The target was a 4'-phosphopantetheinyl transferase superfamily protein from Mycoplasmatota.

Target sequence: MNIGVDLVELNRFSSKNEKFFKRFMHEEEFAKFSQLNSKNQKIVYAASIWGIKEAMFKADNNYAKFAEFYIQRDENDQFWVHPNFDITISHTGRLLVAIVSKKNK

Starting binder sequence: MSRRVLRLMAKALLAAAAGNRKEAKRIEAELRKAMKGESKSVRKVVEPFLEAVEEVAEAGGPQAVSMRITANDDDDGDSVTVSVTIEEQ

Co-folded model of the target and the binder:
């Protein structure tokens, strides 16, 4: 069983340009990111994507090319989902924690 | 590993990193109770994670934390690999 953990400061994603986000966002993730209406929503979304992908890479080094894969929301837009990982996010104030657990076959 | 255990792990680390030691300890107790229904592999992963949470709480401030924890089920001794990085902000 492999887990990855990443602790992220939200303000790392403030005042960044489009090129910065495209380095780690898949095209589908960037499209959704661009549709978000508030700066805070954009920051939390970006930090979530980054934290999850860092955690996924730590749990499985095959996930090194962040822009080449995407993570989805479930049908009710409540949880992050991926076929190979159980994913959780928690954030408060300026901090966000991402934890992923690689699913066993 | 159940979603509840993952959620409690994330909440415990977040509380510790935010400097809220009382909340972190409360969540650790809840997590240890939830672990009783989990497999041996899960417990072997969660125990070193909680040791790292305690280190974060003792550091007394916000920190960058990065962890990789691996438990292999194929060994009778079960190997656990823990990598914890704590960075000053």
């Amino acid at each position: 069983m492999n887990i990855g953990v990443d602790l992220v400061e939200l303000n790392r994603f403030s005042s960044k340009n489009e090129k910065f986000f495209k380095r780690f966002m898949h095209e589908e993730e960037f499209a959704k990111f661009s549709q978000l209406n508030s700066k805070n929503q954009k920051i939390v979304y970006a930090a979530s994507i980054w934290g999850i992908k860092e955690a996924m890479f730590k749990a499985d080094n095959n996930y090194a090319k962040f822009a080449e894969f995407y993570i989805q929301r479930d049908e009710n837009d409540q949880f992050w989902v991926h076929p190979n990982f159980d994913i959780t996010i928690s954030h408060t104030g300026r901090l966000l924690v991402a934890i992923v657990s690689k699913k066993n076959k | 590993m159940s979603r509840r255990v993952l959620r409690l792990m994330a909440k415990a680390l977040l509380a510790a990193a935010a400097g809220n030691r009382k909340e972190a300890k409360r969540i650790e107790a809840e997590l240890r109770k939830a672990m009783k229904g989990e497999s041996k592999s899960v417990r072997k992963v969660v125990e070193p994670f909680l040791e790292a949470v305690e280190e974060v709480a003792e550091a007394g401030g916000p920190q960058a934390v990065s962890m990789r924890i691996t438990a292999n089920d194929d060994d009778d001794g079960d190997s656990v690999t823990v990598s914890v990085t704590i960075e000053e902000q």

Every structure and outcome here was computed, and none was measured.

The first variant replaced A with M at position 10, in the binder's first helix, and was predicted to be severely damaging. A10 had rested against target I99, whereas the variant could not be placed reliably on the target. Methionine probably needed more room than this site offered.

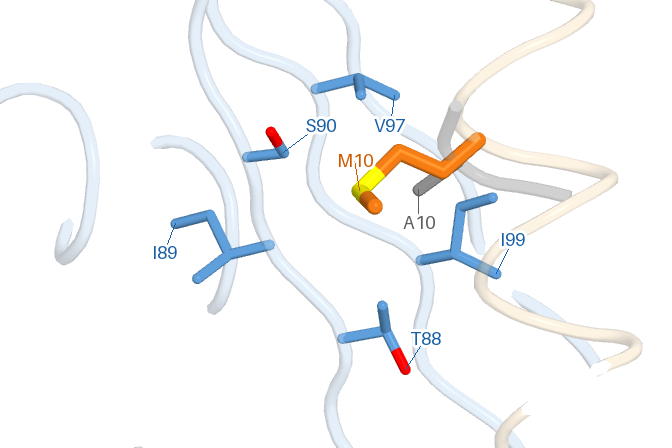
A to M at position 10 near target S90, V97 and I99, with the old side chain gray, the new one orange and target residues blue. Each close-up shows one of several predicted models, with close polar atoms joined by dashes; the description keeps to bonds found in a majority of the models.

Replacing R with L at position 3 and L with H at position 14, both in the first helix, gave a predicted loss. R3 had lain against target F79 and hydrogen-bonded to the I87 backbone; leucine, unable to make that bond, met D86 instead. H14 gained a hydrogen bond to target S90 but gave up leucine's contact with L95. Either replacement could have been responsible.

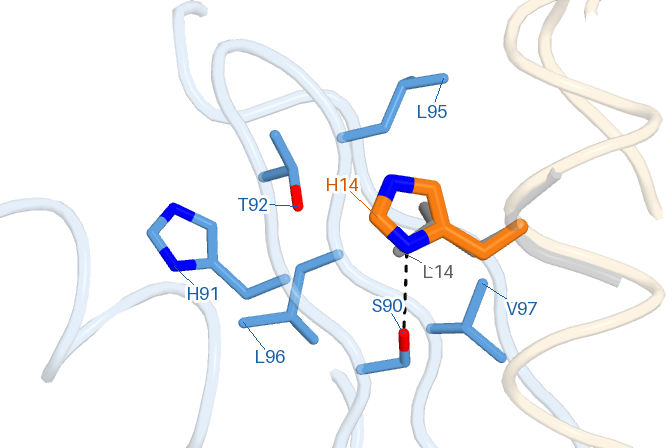
L to H at position 14, with target S90, H91, T92, L95 and V97.

With A to V at position 10 and L to Q at position 14, predicted affinity fell sharply. No dependable binding arrangement emerged. Valine may have crowded target I99, and polar glutamine may have suited the patch around L95 and V97 poorly.

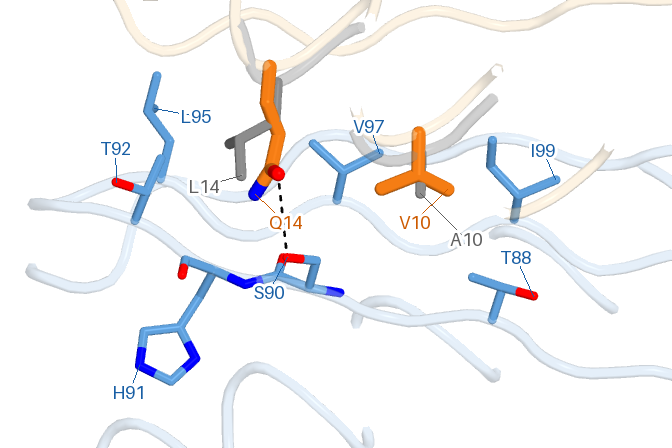
L to Q at position 14 and A to V at position 10, with target L95, V97 and I99.

R to L at position 3, this time with M to E at position 9 of the same helix, was expected to hurt. L3 only grazed target D86 and I87, while E9, like the methionine before it, had little contact. Losing arginine's interactions was a plausible cost in both L3 variants, though neither isolated it.

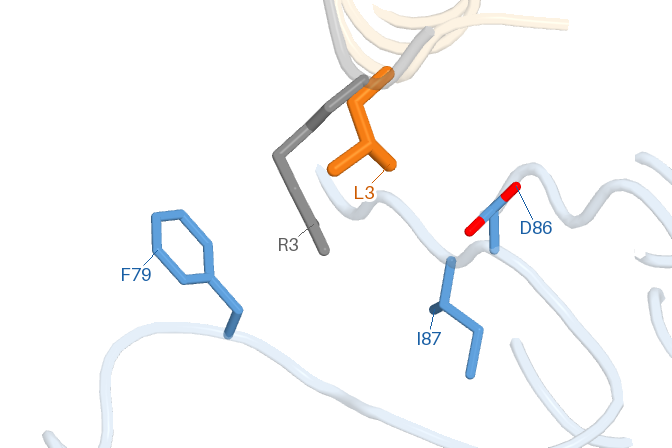
R to L at position 3, with target F79, D86 and I87.

R to K at position 3 with A to L at position 10 brought a large predicted loss. The binder's placement again became uncertain. Lysine preserved the positive charge, so the bulkier residue facing target I99 was the likelier cause.

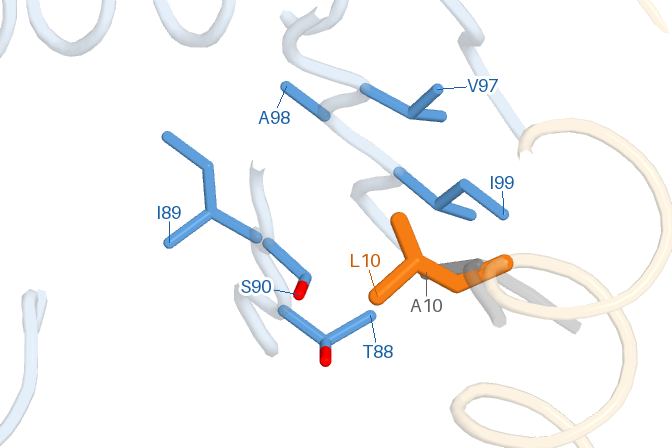
A to L at position 10, with target T88, S90, V97 and I99.

I to R at position 69, in the binder's first strand, was predicted to be tolerated, with no clear change. The binder shifted, losing the backbone hydrogen bonds from position 69 to target I3 and from A71 to target M1, along with packing by V65 and M67. Binder I86 now met target L7, perhaps compensating. The starting design remained the running best.

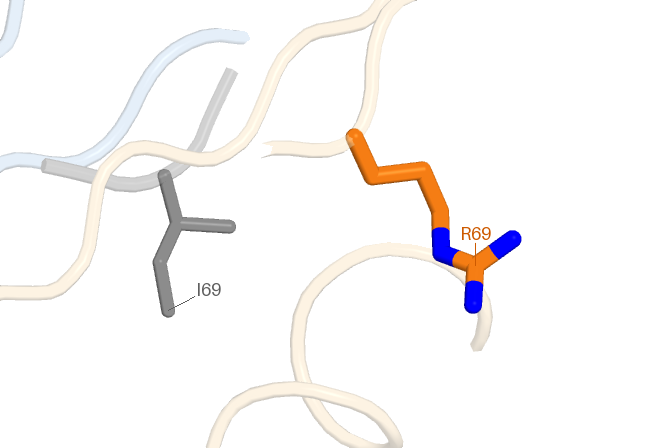
I to R at position 69, with the old binder overlaid on the new pose and no target residue near enough to draw.

Predicted affinity rose sharply with R to N at position 7, in the first helix, and this variant became the running best. Both side chains only brushed target T88, so the contacts did not explain the gain. A shorter, uncharged residue may have fitted more easily beside the target's sheet.

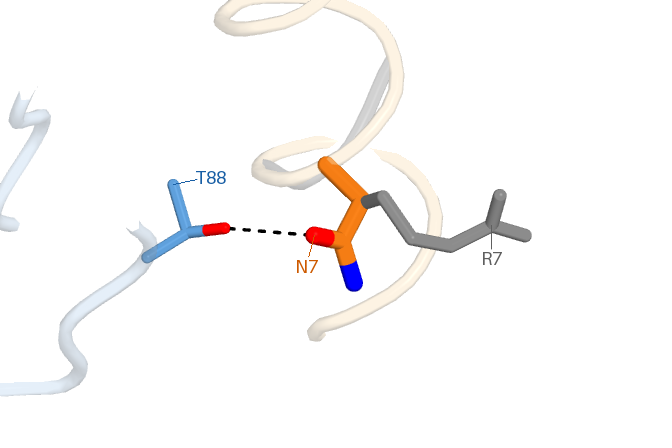
R to N at position 7, with target T88.

F to L at position 49, in the third helix, was predicted to be highly damaging. The aromatic ring had covered target V5 and I99, which leucine scarcely reached, and binder V65 lost its backbone hydrogen bond to target L7. The smaller side chain apparently left this hydrophobic patch underfilled.

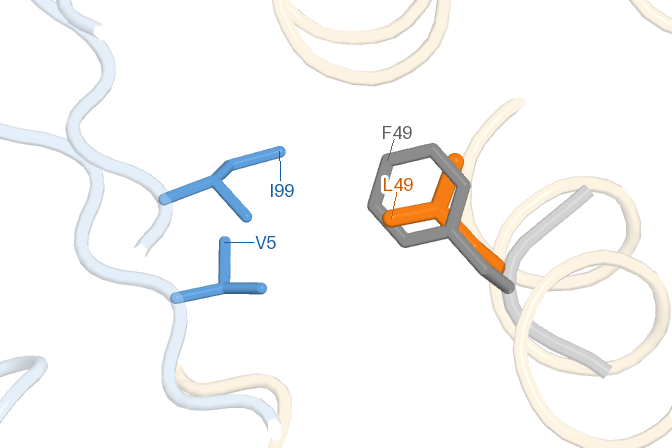
F to L at position 49, with target V5 and I99.

L to M at position 6, in the first helix, gave a predicted gain and was carried forward. Methionine kept leucine's contacts with target D86, T88 and S101 and extended to I87, I99 and V100. Its longer, flexible chain probably followed the surface of the sheet more closely.

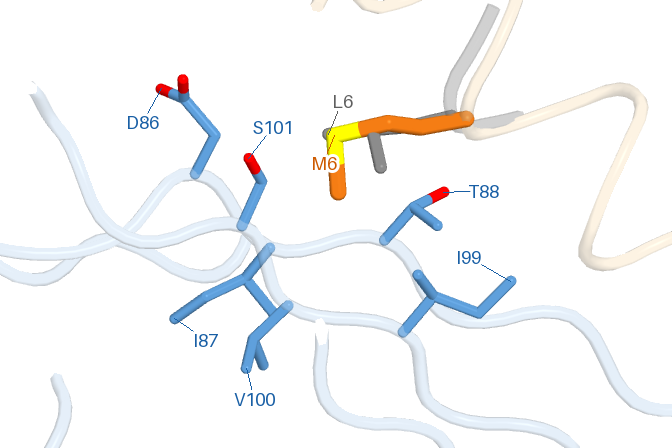
L to M at position 6, with target D86, I87, T88, I99, V100 and S101.

A to V at position 10 with L to I at position 13 decreased predicted affinity steeply. V10 touched target T88 and S90 in addition to alanine's V97 and I99, while I13 stayed against V97. The extra contacts may have reflected crowding, consistent with the other enlargements at position 10. Both new residues also branch near the backbone, which tends to disfavor a helix.

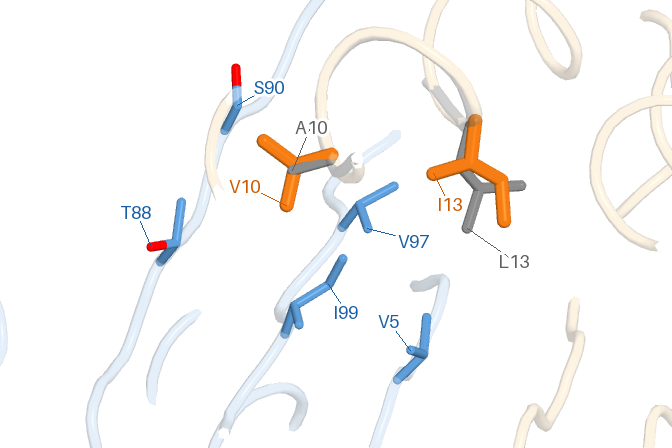
A to V at position 10 and L to I at position 13, with target T88, S90, V97 and I99.

N to L at position 72, in the first strand, was expected to hurt. Neither residue made lasting contact with the target, leaving the loss unexplained by the interface.

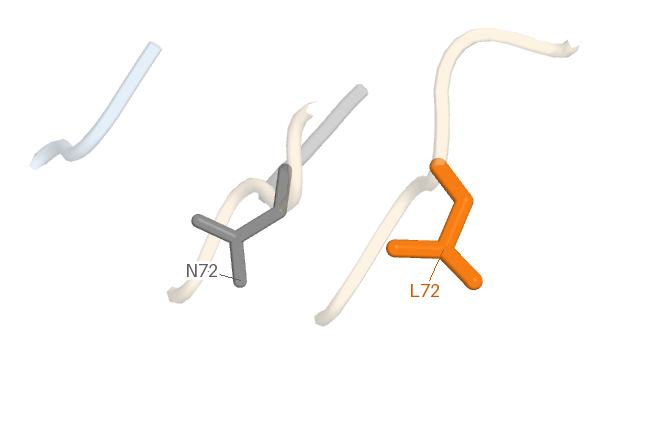
N to L at position 72, with the old binder overlaid on the new pose and no target residue near enough to draw.

Together, P to S at loop position 62 and T to V at strand position 70 were predicted to be advantageous, and both joined the running best. Neither original residue had held a steady contact. S62 lightly touched target L7 and L95, and V70 settled against target N2. Valine's strand preference or serine's flexibility could have contributed.

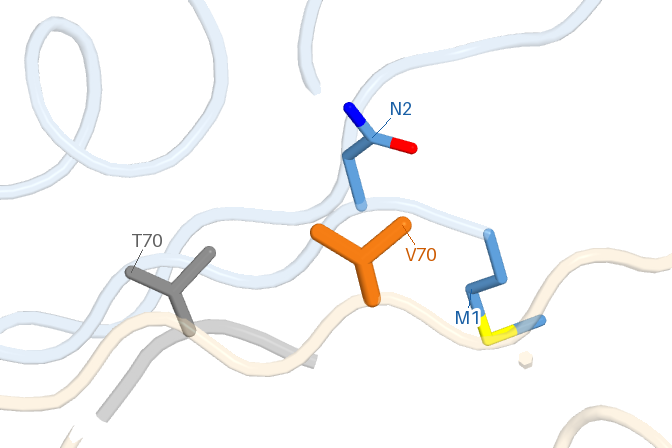
T to V at position 70, with target M1 and N2 and the old binder overlaid on the new pose.

Predicted affinity increased with V to S at position 42, in the third helix, and Q to K at position 63, in the first strand. Both were kept. Serine largely gave up valine's contact with target M1, while K63 lay against target E9, which glutamine had only skimmed. Binder L13 also gained contact with target L7. Attraction between lysine and glutamate was a plausible reason, although the replacements were not tested separately.

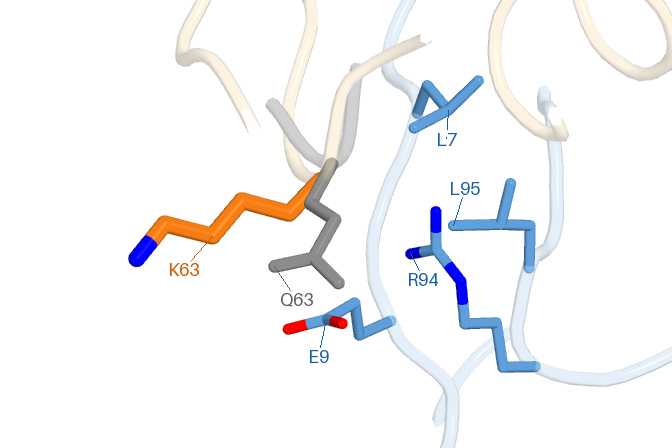
Q to K at position 63, with target L7, E9, R94 and L95.

K to R at position 22, in the second helix, with A to Y at position 71, in the first strand, left predicted affinity essentially unchanged and was not adopted. Position 22 stayed clear of the target. Y71 retained the hydrogen bond to target M1, a backbone interaction needing no particular side chain. Binder L13 and K63 lost their respective contacts with target L7 and E9.

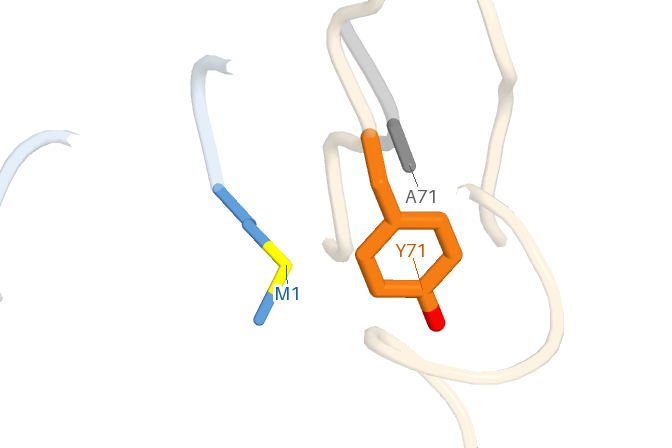
A to Y at position 71, with target M1.

A predicted loss followed V to I at position 45, in the third helix, and I to L at position 69. I45 met target M1 and I3 as valine had, and L69 added packing to its backbone bond with I3. Elsewhere, binder M6 lost target I87, L13 lost target L7, and N7 lost a hydrogen bond it had by then formed with target T88. The replacements may have nudged the first helix out of place.

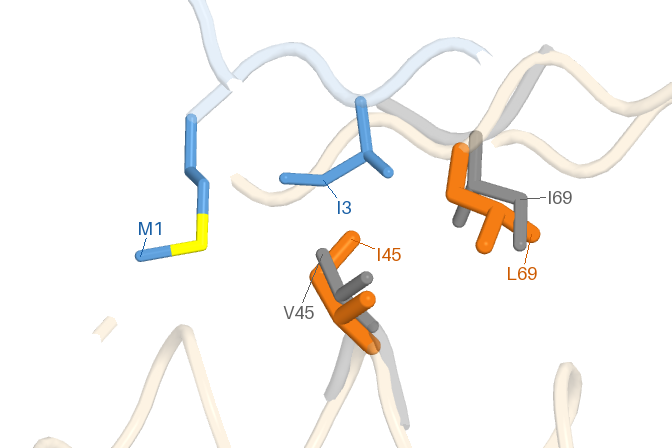
I to L at position 69 and V to I at position 45, with target M1 and I3.

V to I at position 45 with E to K at position 55, also in the third helix, was expected to hurt greatly. I45 kept the same partners, position 55 had no stable target contact, and binder L13 again parted from target L7. Added bulk or the charge reversal might have mattered, but the contacts hardly explained so large a drop.

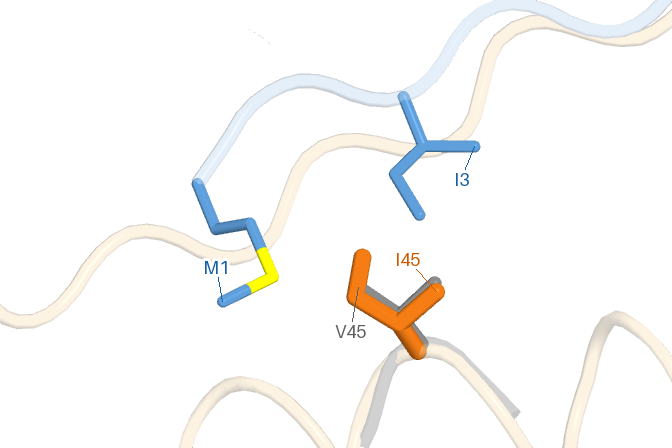
V to I at position 45, with target M1 and I3.

The best design overall carried M6, N7, S42, S62, K63 and V70. It had a confidently modelled interface and much higher predicted affinity than the starting binder.

Final binder sequence: MSRRVMNLMAKALLAAAAGNRKEAKRIEAELRKAMKGESKSSRKVVEPFLEAVEEVAEAGGSKAVSMRIVANDDDDGDSVTVSVTIEEQ

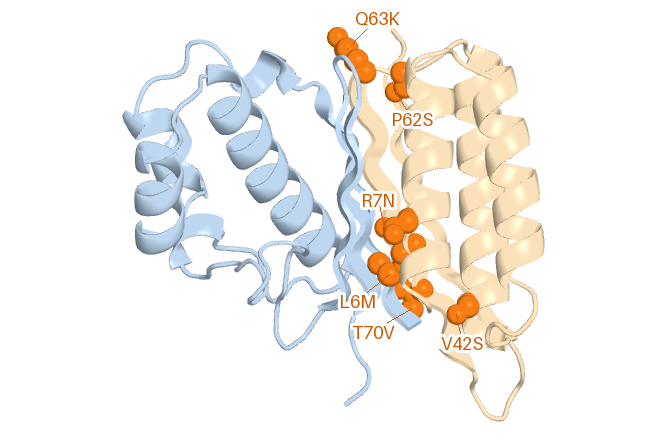
The final complex, with the target pale blue, the binder pale orange and side chains differing from the start as orange spheres.

The predictions favored a binder that paired a strand with the target's sheet and laid helices across its hydrophobic face. Backbone hydrogen bonds joined binder V65, M67, I69 and A71 to target L7, V5, I3 and M1, respectively, although a shifted arrangement was tolerated. The clearest side-chain preferences were tiny alanine at position 10, flexible methionine at 6 against target T88 and I99, short polar asparagine at 7 beside T88, and aromatic phenylalanine at 49 over V5 and I99.

Paired replacements gave weaker support for keeping binder R3 near target F79, L13 and L14 against V97, and V45 against M1 and I3, and for placing valine at 70 beside N2 and lysine at 63 beside E9. The predictions argued most strongly against enlarging position 10 or shrinking position 49, and also disfavored leucine at 72.